# Editing a nanobody against DNA polymerase V

The starting design is a 118-residue nanobody (VHH) that sits against DNA polymerase V using all three CDR loops and part of its framework.

Target, possibly a single domain of the protein: MPRQPDIRAAFIAAIQQNPKGYLCLHTDKFIAELQERHWHFSQTDANSWIERYQPDFADKTTNGSENRYWILRNMGRIF

Starting nanobody: EVQLVESGGGLVQPGGSLTLSCAASGFTFEIPLEAWYRQAPGKKRELVAGILLDGRTYYMDSVKGRFTISRDNAKNSVYLQMNSLRAEDTAVYYCAAFAFSRRDSRYWGQGTLVTVSS

Here is the predicted structure of the unmutated complex.
Amino acid sequence: MPRQPDIRAAFIAAIQQNPKGYLCLHTDKFIAELQERHWHFSQTDANSWIERYQPDFADKTTNGSENRYWILRNMGRIF
Amino acid sequence: EVQLVESGGGLVQPGGSLTLSCAASGFTFEIPLEAWYRQAPGKKRELVAGILLDGRTYYMDSVKGRFTISRDNAKNSVYLQMNSLRAEDTAVYYCAAFAFSRRDSRYWGQGTLVTVSS
Repeated sequence: MPRQPDIRAAFIAAIQQNPKGYLCLHTDKFIAELQERHWHFSQTDANSWIERYQPDFADKTTNGSENRYWILRNMGRIF
Repeated sequence: EVQLVESGGGLVQPGGSLTLSCAASGFTFEIPLEAWYRQAPGKKRELVAGILLDGRTYYMDSVKGRFTISRDNAKNSVYLQMNSLRAEDTAVYYCAAFAFSRRDSRYWGQGTLVTVSS
């Protein structure tokens, strides 16, 4: 059973930059990073973890896939 | 008490250079992502550059090749070297730290103004 720091480390390793320069990841990349660390998450479990623990990332998937496209939210005005 | 303090902003001519600094204090953990954002008048704040705990760096397209982000872990500081500055780089620059945790996920500095004008 993985601890939260181990899951978070896999999530951070999955972060990439898209062609526009935004930090992003796909759910399957996060799953692959977990698998490299010997943990096996379904898409459902991986997506639920991101929704619960990573509020700075927004789901920007356009095709209904559970291999979701997560983008670090752009910050608006300071306030 | 967690703080991020920016310094190094100022007035510079086009083609000039500036180095921004961000000193971090009060953090009890290694910061997974540190970044520079900027906000020009009337525009939304945008990510300029980021550095991950593992050393990977990221840049917006318009600053690639001109800006360099770096980190000095001994000083708990992050730097943004800005070269070949242009008028469109005029903005308030903010240092940000992202903990990627449920409780306190992000922290911001106060901002430092960079003005590029002839």

Numbering runs sequentially along each chain, with no antibody scheme. In CDR1, Pro32 and Leu33 rest on target Ile12 and Leu23, respectively. CDR2 hydrogen-bonds along the target stretch from Ile12 to Gln17. CDR3 reaches target Ile12, Ile15, Leu72 and the region from Arg52 to Phe57, while the framework leans on target Met75 and Ile78.

All structures and outcomes here are computed predictions, not laboratory measurements. Each round edits the best nanobody so far, called the reference, and is compared with it.

## Round 1: Pro32Phe

Pro32 in CDR1 touches only target Ile12. Predicted binding strength for the Pro32Phe variant is higher than for the starting design, so it becomes the reference.

The ring keeps target Ile12 and adds Ile15, Gln54 and Phe57, probably filling a largely hydrophobic patch that proline cannot span. Other contacts shift too: binder Glu30 gains a salt bridge to target Arg8, and binder Leu52 and Leu53 settle onto the patch, while binder Tyr58, Tyr94 and Phe100 lose some packing.

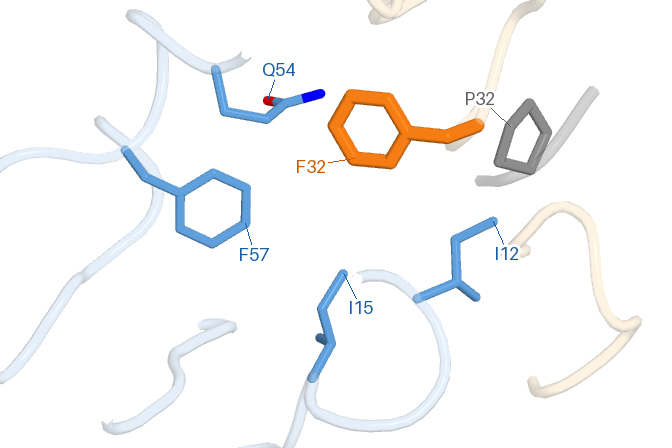
Pro32Phe, with the old side chain gray, the new one orange, and target Ile12, Ile15, Gln54 and Phe57 blue. The close-ups each come from a single predicted structure, whose polar contacts are dashed; the description keeps to bonds found in a majority of the models.

## Round 2: Phe98Tyr and Phe100Met

In CDR3, Phe98 lies against target Asp56 and Leu72, and Phe100 nestles among target Arg8, Phe11, Ile12, Trp49 and Gln54. After both edits, modelled binding is reduced, and the reference stays.

Tyr98 keeps the same partners, but Met100 holds only target Arg8 and Ile12. Binder Arg106 also loses a hydrogen bond to the backbone of target Arg73. Lost aromatic packing at position 100 is a plausible cause, though this round cannot separate the edits.

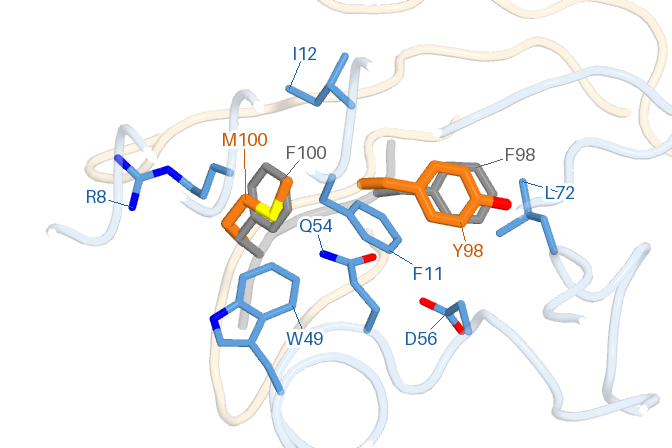
Phe98Tyr and Phe100Met among target Arg8, Phe11, Ile12, Trp49, Asp56 and Leu72.

## Round 3: Arg106Met

Arg106 in CDR3 forms a salt bridge with target Asp56 and a hydrogen bond to the backbone of target Arg73. Given Arg106Met, the model expects unaltered binding, and the edit is not kept.

Methionine only grazes target Asp56. The arginine's polar interactions apparently bring little net benefit, perhaps because water competes for them.

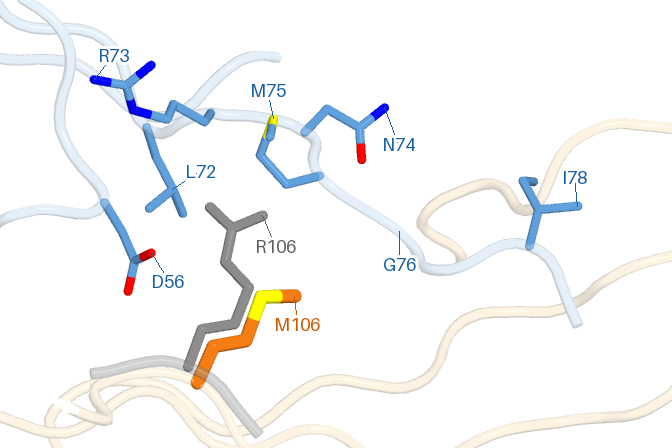
Arg106Met beside target Asp56, Arg73 and Met75.

## Round 4: Ser105Trp

Ser105 in CDR3 rests on target Pro55 and hydrogen-bonds to target Asp56. Ser105Trp is predicted to weaken binding, so serine stays.

Tryptophan still hydrogen-bonds to target Asp56 but leaves Pro55, and binder Phe98 and Arg106 stop packing against that aspartate. The bulky indole may crowd its neighbours.

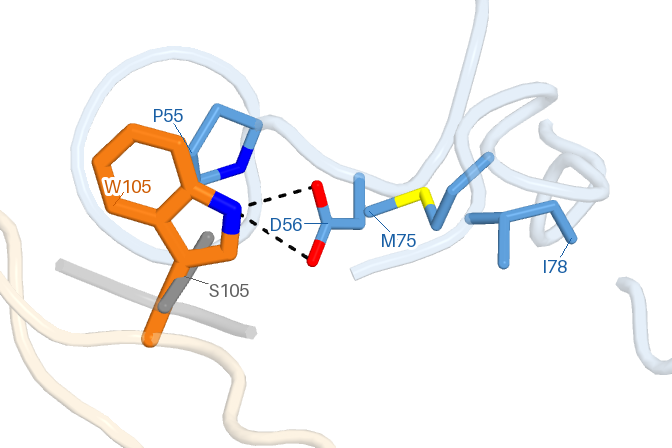
Ser105Trp with target Pro55, Asp56, Met75 and Ile78.

## Round 5: Arg102Tyr

Arg102 in CDR3 lies against target Arg52 and Tyr53, placing positive charges close together. Computed binding strength for the Arg102Tyr variant seems level with the reference, which is retained.

Tyrosine makes only faint contact with either residue. Any relief from charge repulsion may be offset by lost packing.

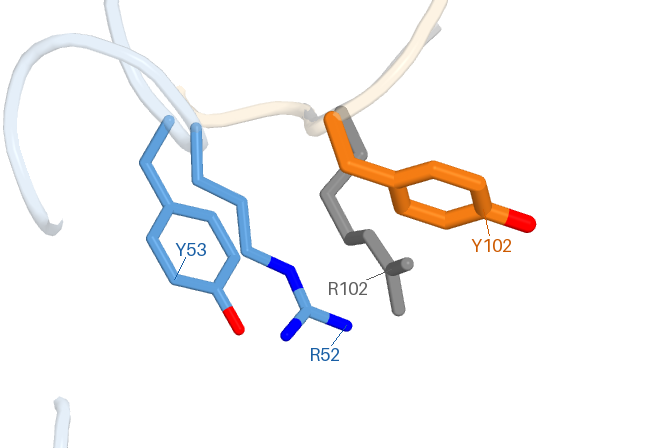
Arg102Tyr next to target Arg52 and Tyr53.

## Round 6: Arg102Phe

The same binder arginine, against target Arg52 and Tyr53, now becomes phenylalanine. Predicted binding after Arg102Phe is unchanged, and arginine stays.

The ring merely brushes target Arg52. With or without a hydroxyl, an aromatic side chain seems to find nothing to settle into here.

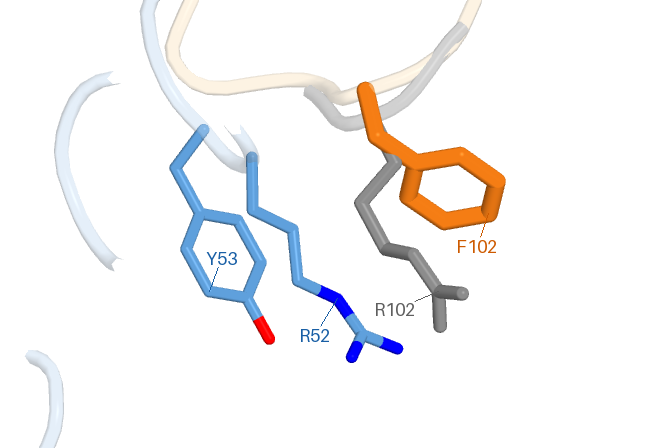
Arg102Phe next to target Arg52 and Tyr53.

## Round 7: Tyr58Phe

Tyr58 in CDR2 lies across target Gln17 and Leu23. Given Tyr58Phe, the model expects improved binding, and the edit joins the reference.

Phenylalanine keeps both partners, while binder Arg106 loses its hydrogen bond to target Arg73, so the contacts do not explain the gain. One possibility is that the hydroxyl was costly to pull out of water.

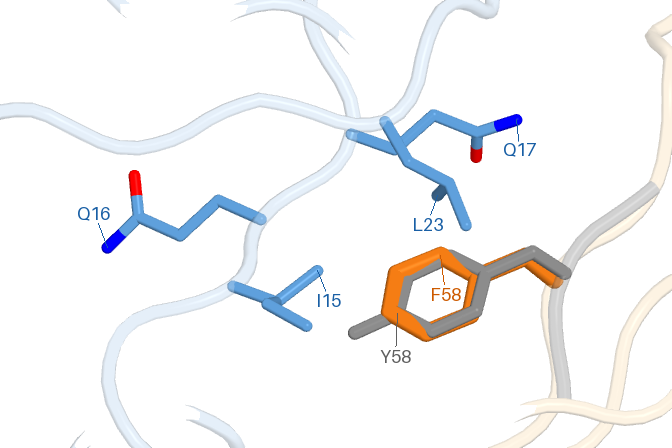
Tyr58Phe with target Ile15, Gln16, Gln17 and Leu23.

## Round 8: Phe100Gly

This edit removes the CDR3 side chain that sits among target Arg8, Phe11, Ile12, Trp49 and Gln54. Phe100Gly is predicted to weaken binding and is dropped.

Glycine only skims target Tyr53, Gln54 and Pro55. The interface adjusts, including a new hydrogen bond from the backbone of binder Ala99 to target Arg8, but this apparently cannot make up for the missing ring.

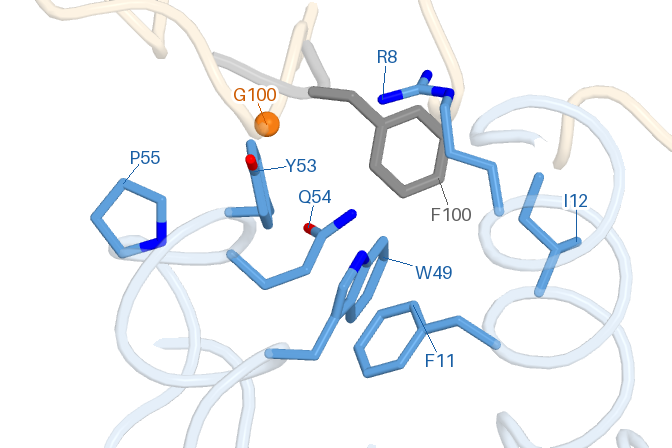
Phe100Gly among target Arg8, Phe11, Ile12, Trp49, Tyr53, Gln54 and Pro55.

## Round 9: Phe100Leu

Binder Phe100, in its pocket by target Phe11 and Trp49, now becomes leucine. Predicted binding strength for this variant is far lower than for the reference, so phenylalanine stays.

Leucine touches only target Arg8. Hydrophobicity alone seems insufficient, and the pocket probably prefers a flat ring beside its own aromatic residues. The contacts do not settle why leucine fares worse than glycine.

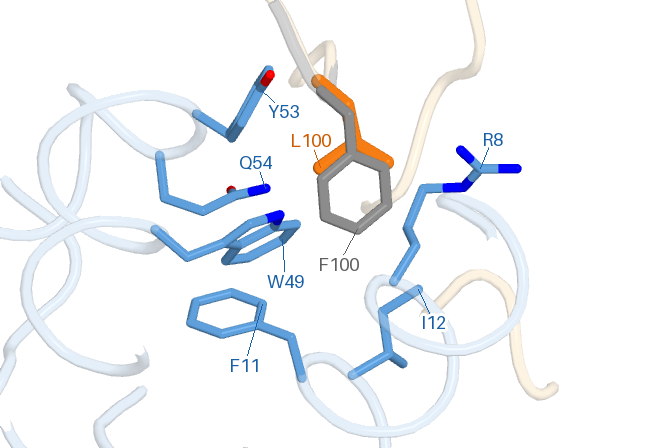
Phe100Leu among target Arg8, Phe11, Ile12 and Trp49.

## Round 10: Phe58Leu

Phe58 in CDR2 spans target Gln17 and Leu23. After Phe58Leu, modelled binding is reduced, and the reference stands.

Leucine keeps target Leu23 but loses Gln17. A branched side chain probably matches this surface less well than a flat ring.

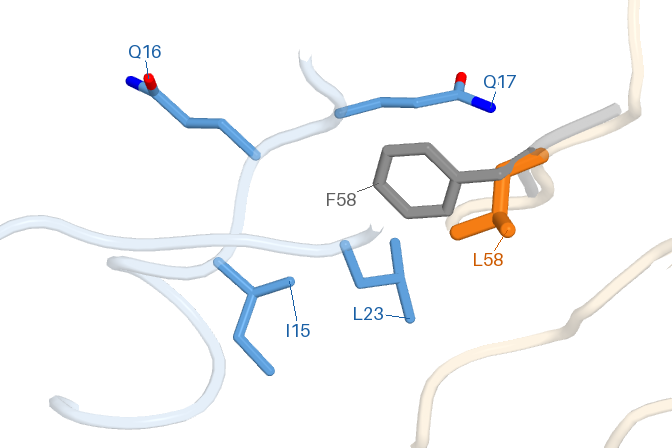
Phe58Leu with target Gln17 and Leu23.

## Round 11: Phe98Tyr

Binder Phe98, against target Asp56 and Leu72, is now edited alone. Given Phe98Tyr, the model expects improved binding, and this variant becomes the reference.

Tyrosine keeps the same partners. The backbone of binder Ala99 gains a hydrogen bond to target Gln54, and binder Phe32 trades target Phe57 for Phe11, so the benefit may come from a subtle reseating of the loops. This points to Phe100Met as the liability in round 2, although the reference has since changed at position 58.

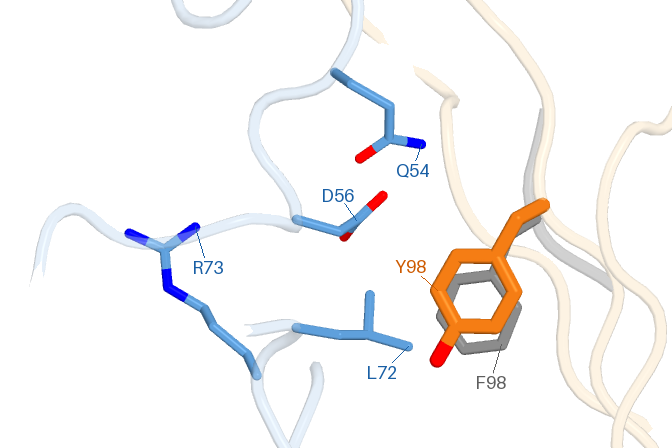
Phe98Tyr with target Gln54, Asp56, Leu72 and Arg73.

## Round 12: Tyr98Arg

Binder Tyr98 contacts both the acidic Asp56 and the nonpolar Leu72 of the target. Tyr98Arg is predicted to weaken binding greatly and is discarded.

The model cannot place this variant reliably, so there are no new contacts to interpret. The ring may provide support that a flexible, charged chain cannot, even with an opposite charge nearby.

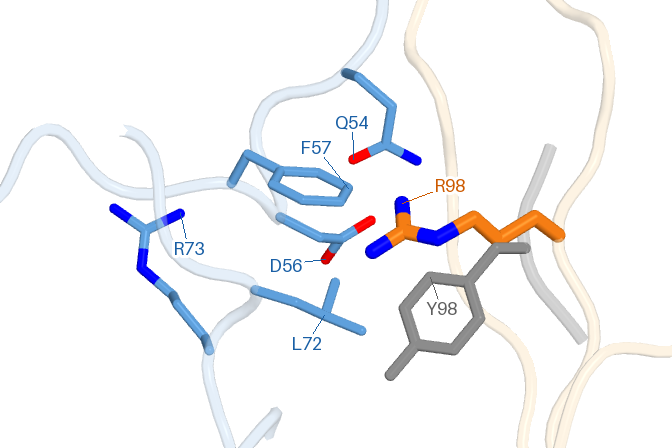
Tyr98Arg laid onto the earlier design's pose, with target Gln54, Asp56, Phe57 and Leu72.

## Round 13: Ala99Val and Arg106Asp

In CDR3, the Ala99 backbone hydrogen-bonds to target Gln54. Binder Arg106 pairs with target Asp56 and again bonds to the backbone of target Arg73. Computed binding strength with both edits is higher than for the reference, and both are carried forward.

Val99 keeps the backbone bond. Asp106 touches target Asp56 but replaces the salt bridge with a like-charge pairing, so the contacts do not account for the gain. Valine's branching might steady the loop, but neither edit can be credited alone.

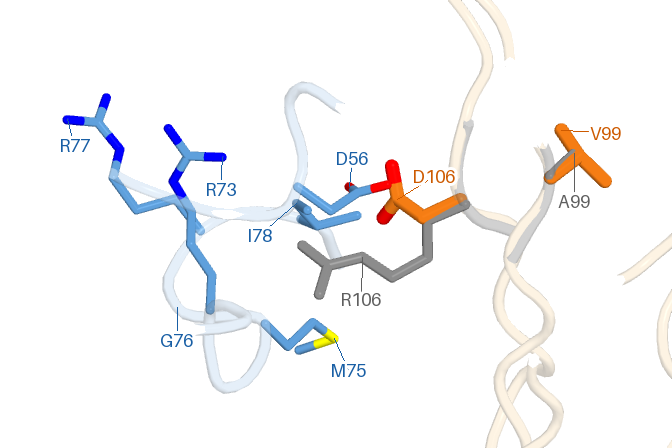
Ala99Val and Arg106Asp with target Asp56, Arg73, Met75 and Arg77.

## Round 14: Phe58Met

Binder Phe58 still covers target Gln17 and Leu23. Predicted binding after Phe58Met is reduced, so the ring stays.

Methionine keeps both partners and adds target Ile15 and Gln16, while binder Phe100 loses target Gln54. Touching more residues need not help: a flexible chain may pay more to hold still than a rigid ring does.

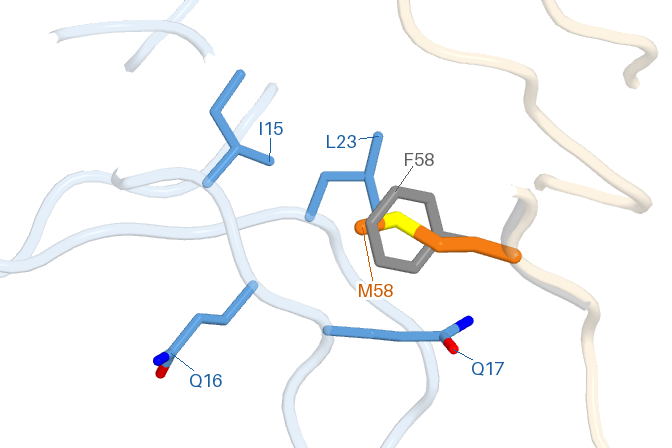
Phe58Met with target Ile15, Gln16, Gln17 and Leu23.

## Round 15: Asp104Glu

Asp104 in CDR3 has no lasting contact with the target. Given Asp104Glu, the model expects unaltered binding, and the edit is not adopted.

Glutamate finds no stable partner either, which likely explains why extending the same charge makes no difference.

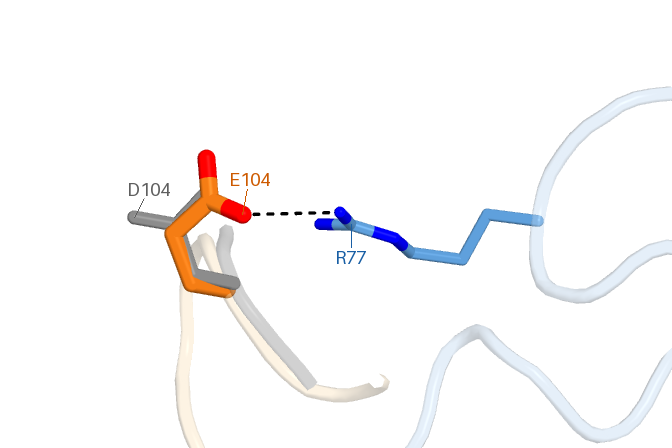
Asp104Glu shown with target Arg77.

## Round 16: Phe58Thr and Asp106Tyr

Binder Phe58 rests on target Gln17 and Leu23, and binder Asp106 on target Asp56. Together, Phe58Thr and Asp106Tyr are predicted to weaken binding sharply, and neither is kept.

Thr58 hardly reaches target Gln17, and Tyr106 only grazes target Asp56. Framework Tyr37 and Arg45 also let go of target Asn74. Losing the ring at position 58 fits the earlier declines there, but Asp106Tyr may contribute too.

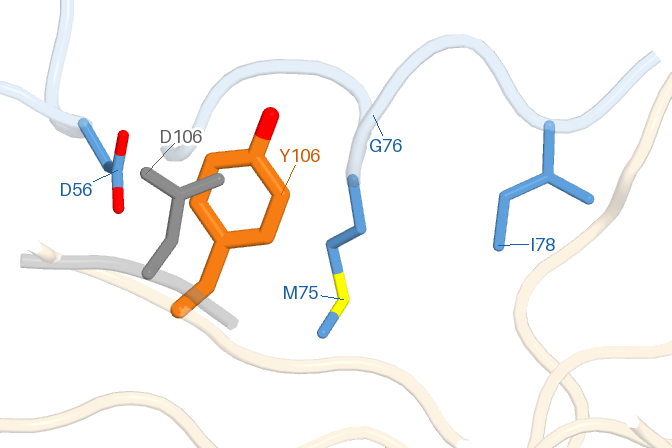
Asp106Tyr with target Asp56, Met75, Gly76 and Ile78.

## Round 17: Arg102Asn

Binder Arg102 lies against the like-charged target Arg52. Predicted binding strength for the Arg102Asn variant is level with the reference, which stays.

Asparagine lightly brushes target Arg52 and Tyr53, and binder Arg45 loses its backbone hydrogen bond to target Asn74. As with the aromatic replacements, less repulsion may balance less packing, or the position may simply matter little.

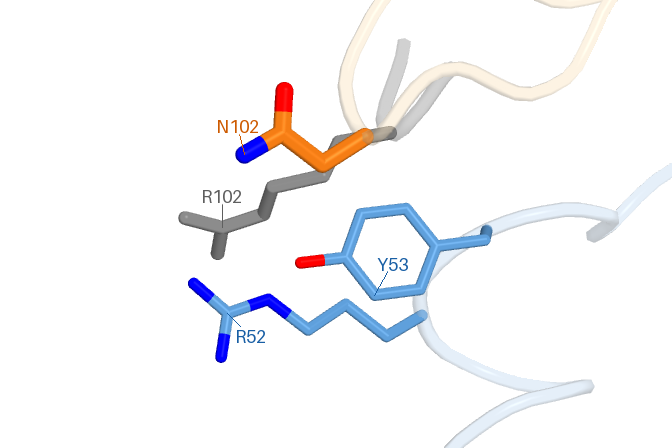
Arg102Asn next to target Arg52 and Tyr53.

## The final design

The best design comes from round 13 and carries Pro32Phe, Tyr58Phe, Phe98Tyr, Ala99Val and Arg106Asp. It is predicted to bind far better than the starting nanobody, and its interface is modelled with confidence.

Final nanobody: EVQLVESGGGLVQPGGSLTLSCAASGFTFEIFLEAWYRQAPGKKRELVAGILLDGRTFYMDSVKGRFTISRDNAKNSVYLQMNSLRAEDTAVYYCAAYVFSRRDSDYWGQGTLVTVSS

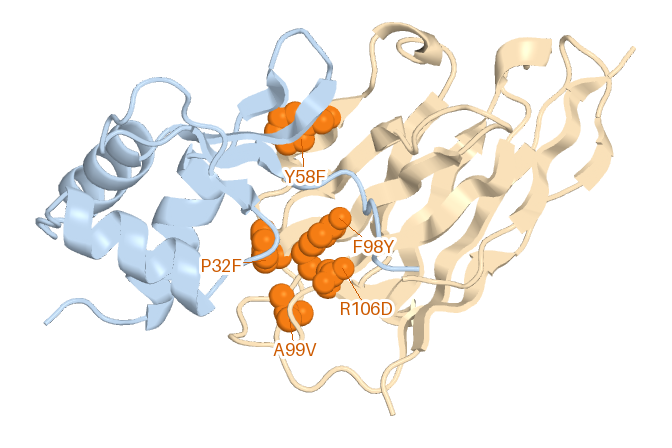
The final complex, with the target pale blue, the binder pale orange, and side chains that differ from the start as orange spheres.

## What this target wants from a binder

The predictions favor aromatic rings at binder positions 32, 58, 98 and 100. Phenylalanines at 32 and 100 share the hydrophobic patch around target Phe11 and Ile12, with the latter also reaching target Trp49. Position 58 does best with phenylalanine over target Gln17 and Leu23, and position 98 with tyrosine against target Asp56 and Leu72.

Hydrogen bonds surround these rings in the model. Binder Arg56 holds the target backbone at Ile12 and Ile15, and the backbones of binder Tyr59, Val99 and Ser101 meet target Gln17, Gln54 and Tyr53, respectively. A small serine at 105 suits the space by target Pro55 and Asp56. Binder Val99 and Asp106 are favored as a pair, and a salt bridge from 106 appears dispensable. Binder positions 102 and 104 tolerate the replacements tried without benefiting.

The predictions argue against replacing the rings at 58 or 100 with small or aliphatic residues, putting arginine at 98, or adding tryptophan's bulk at 105. On this surface they favor well-fitted rings over simple charge matching.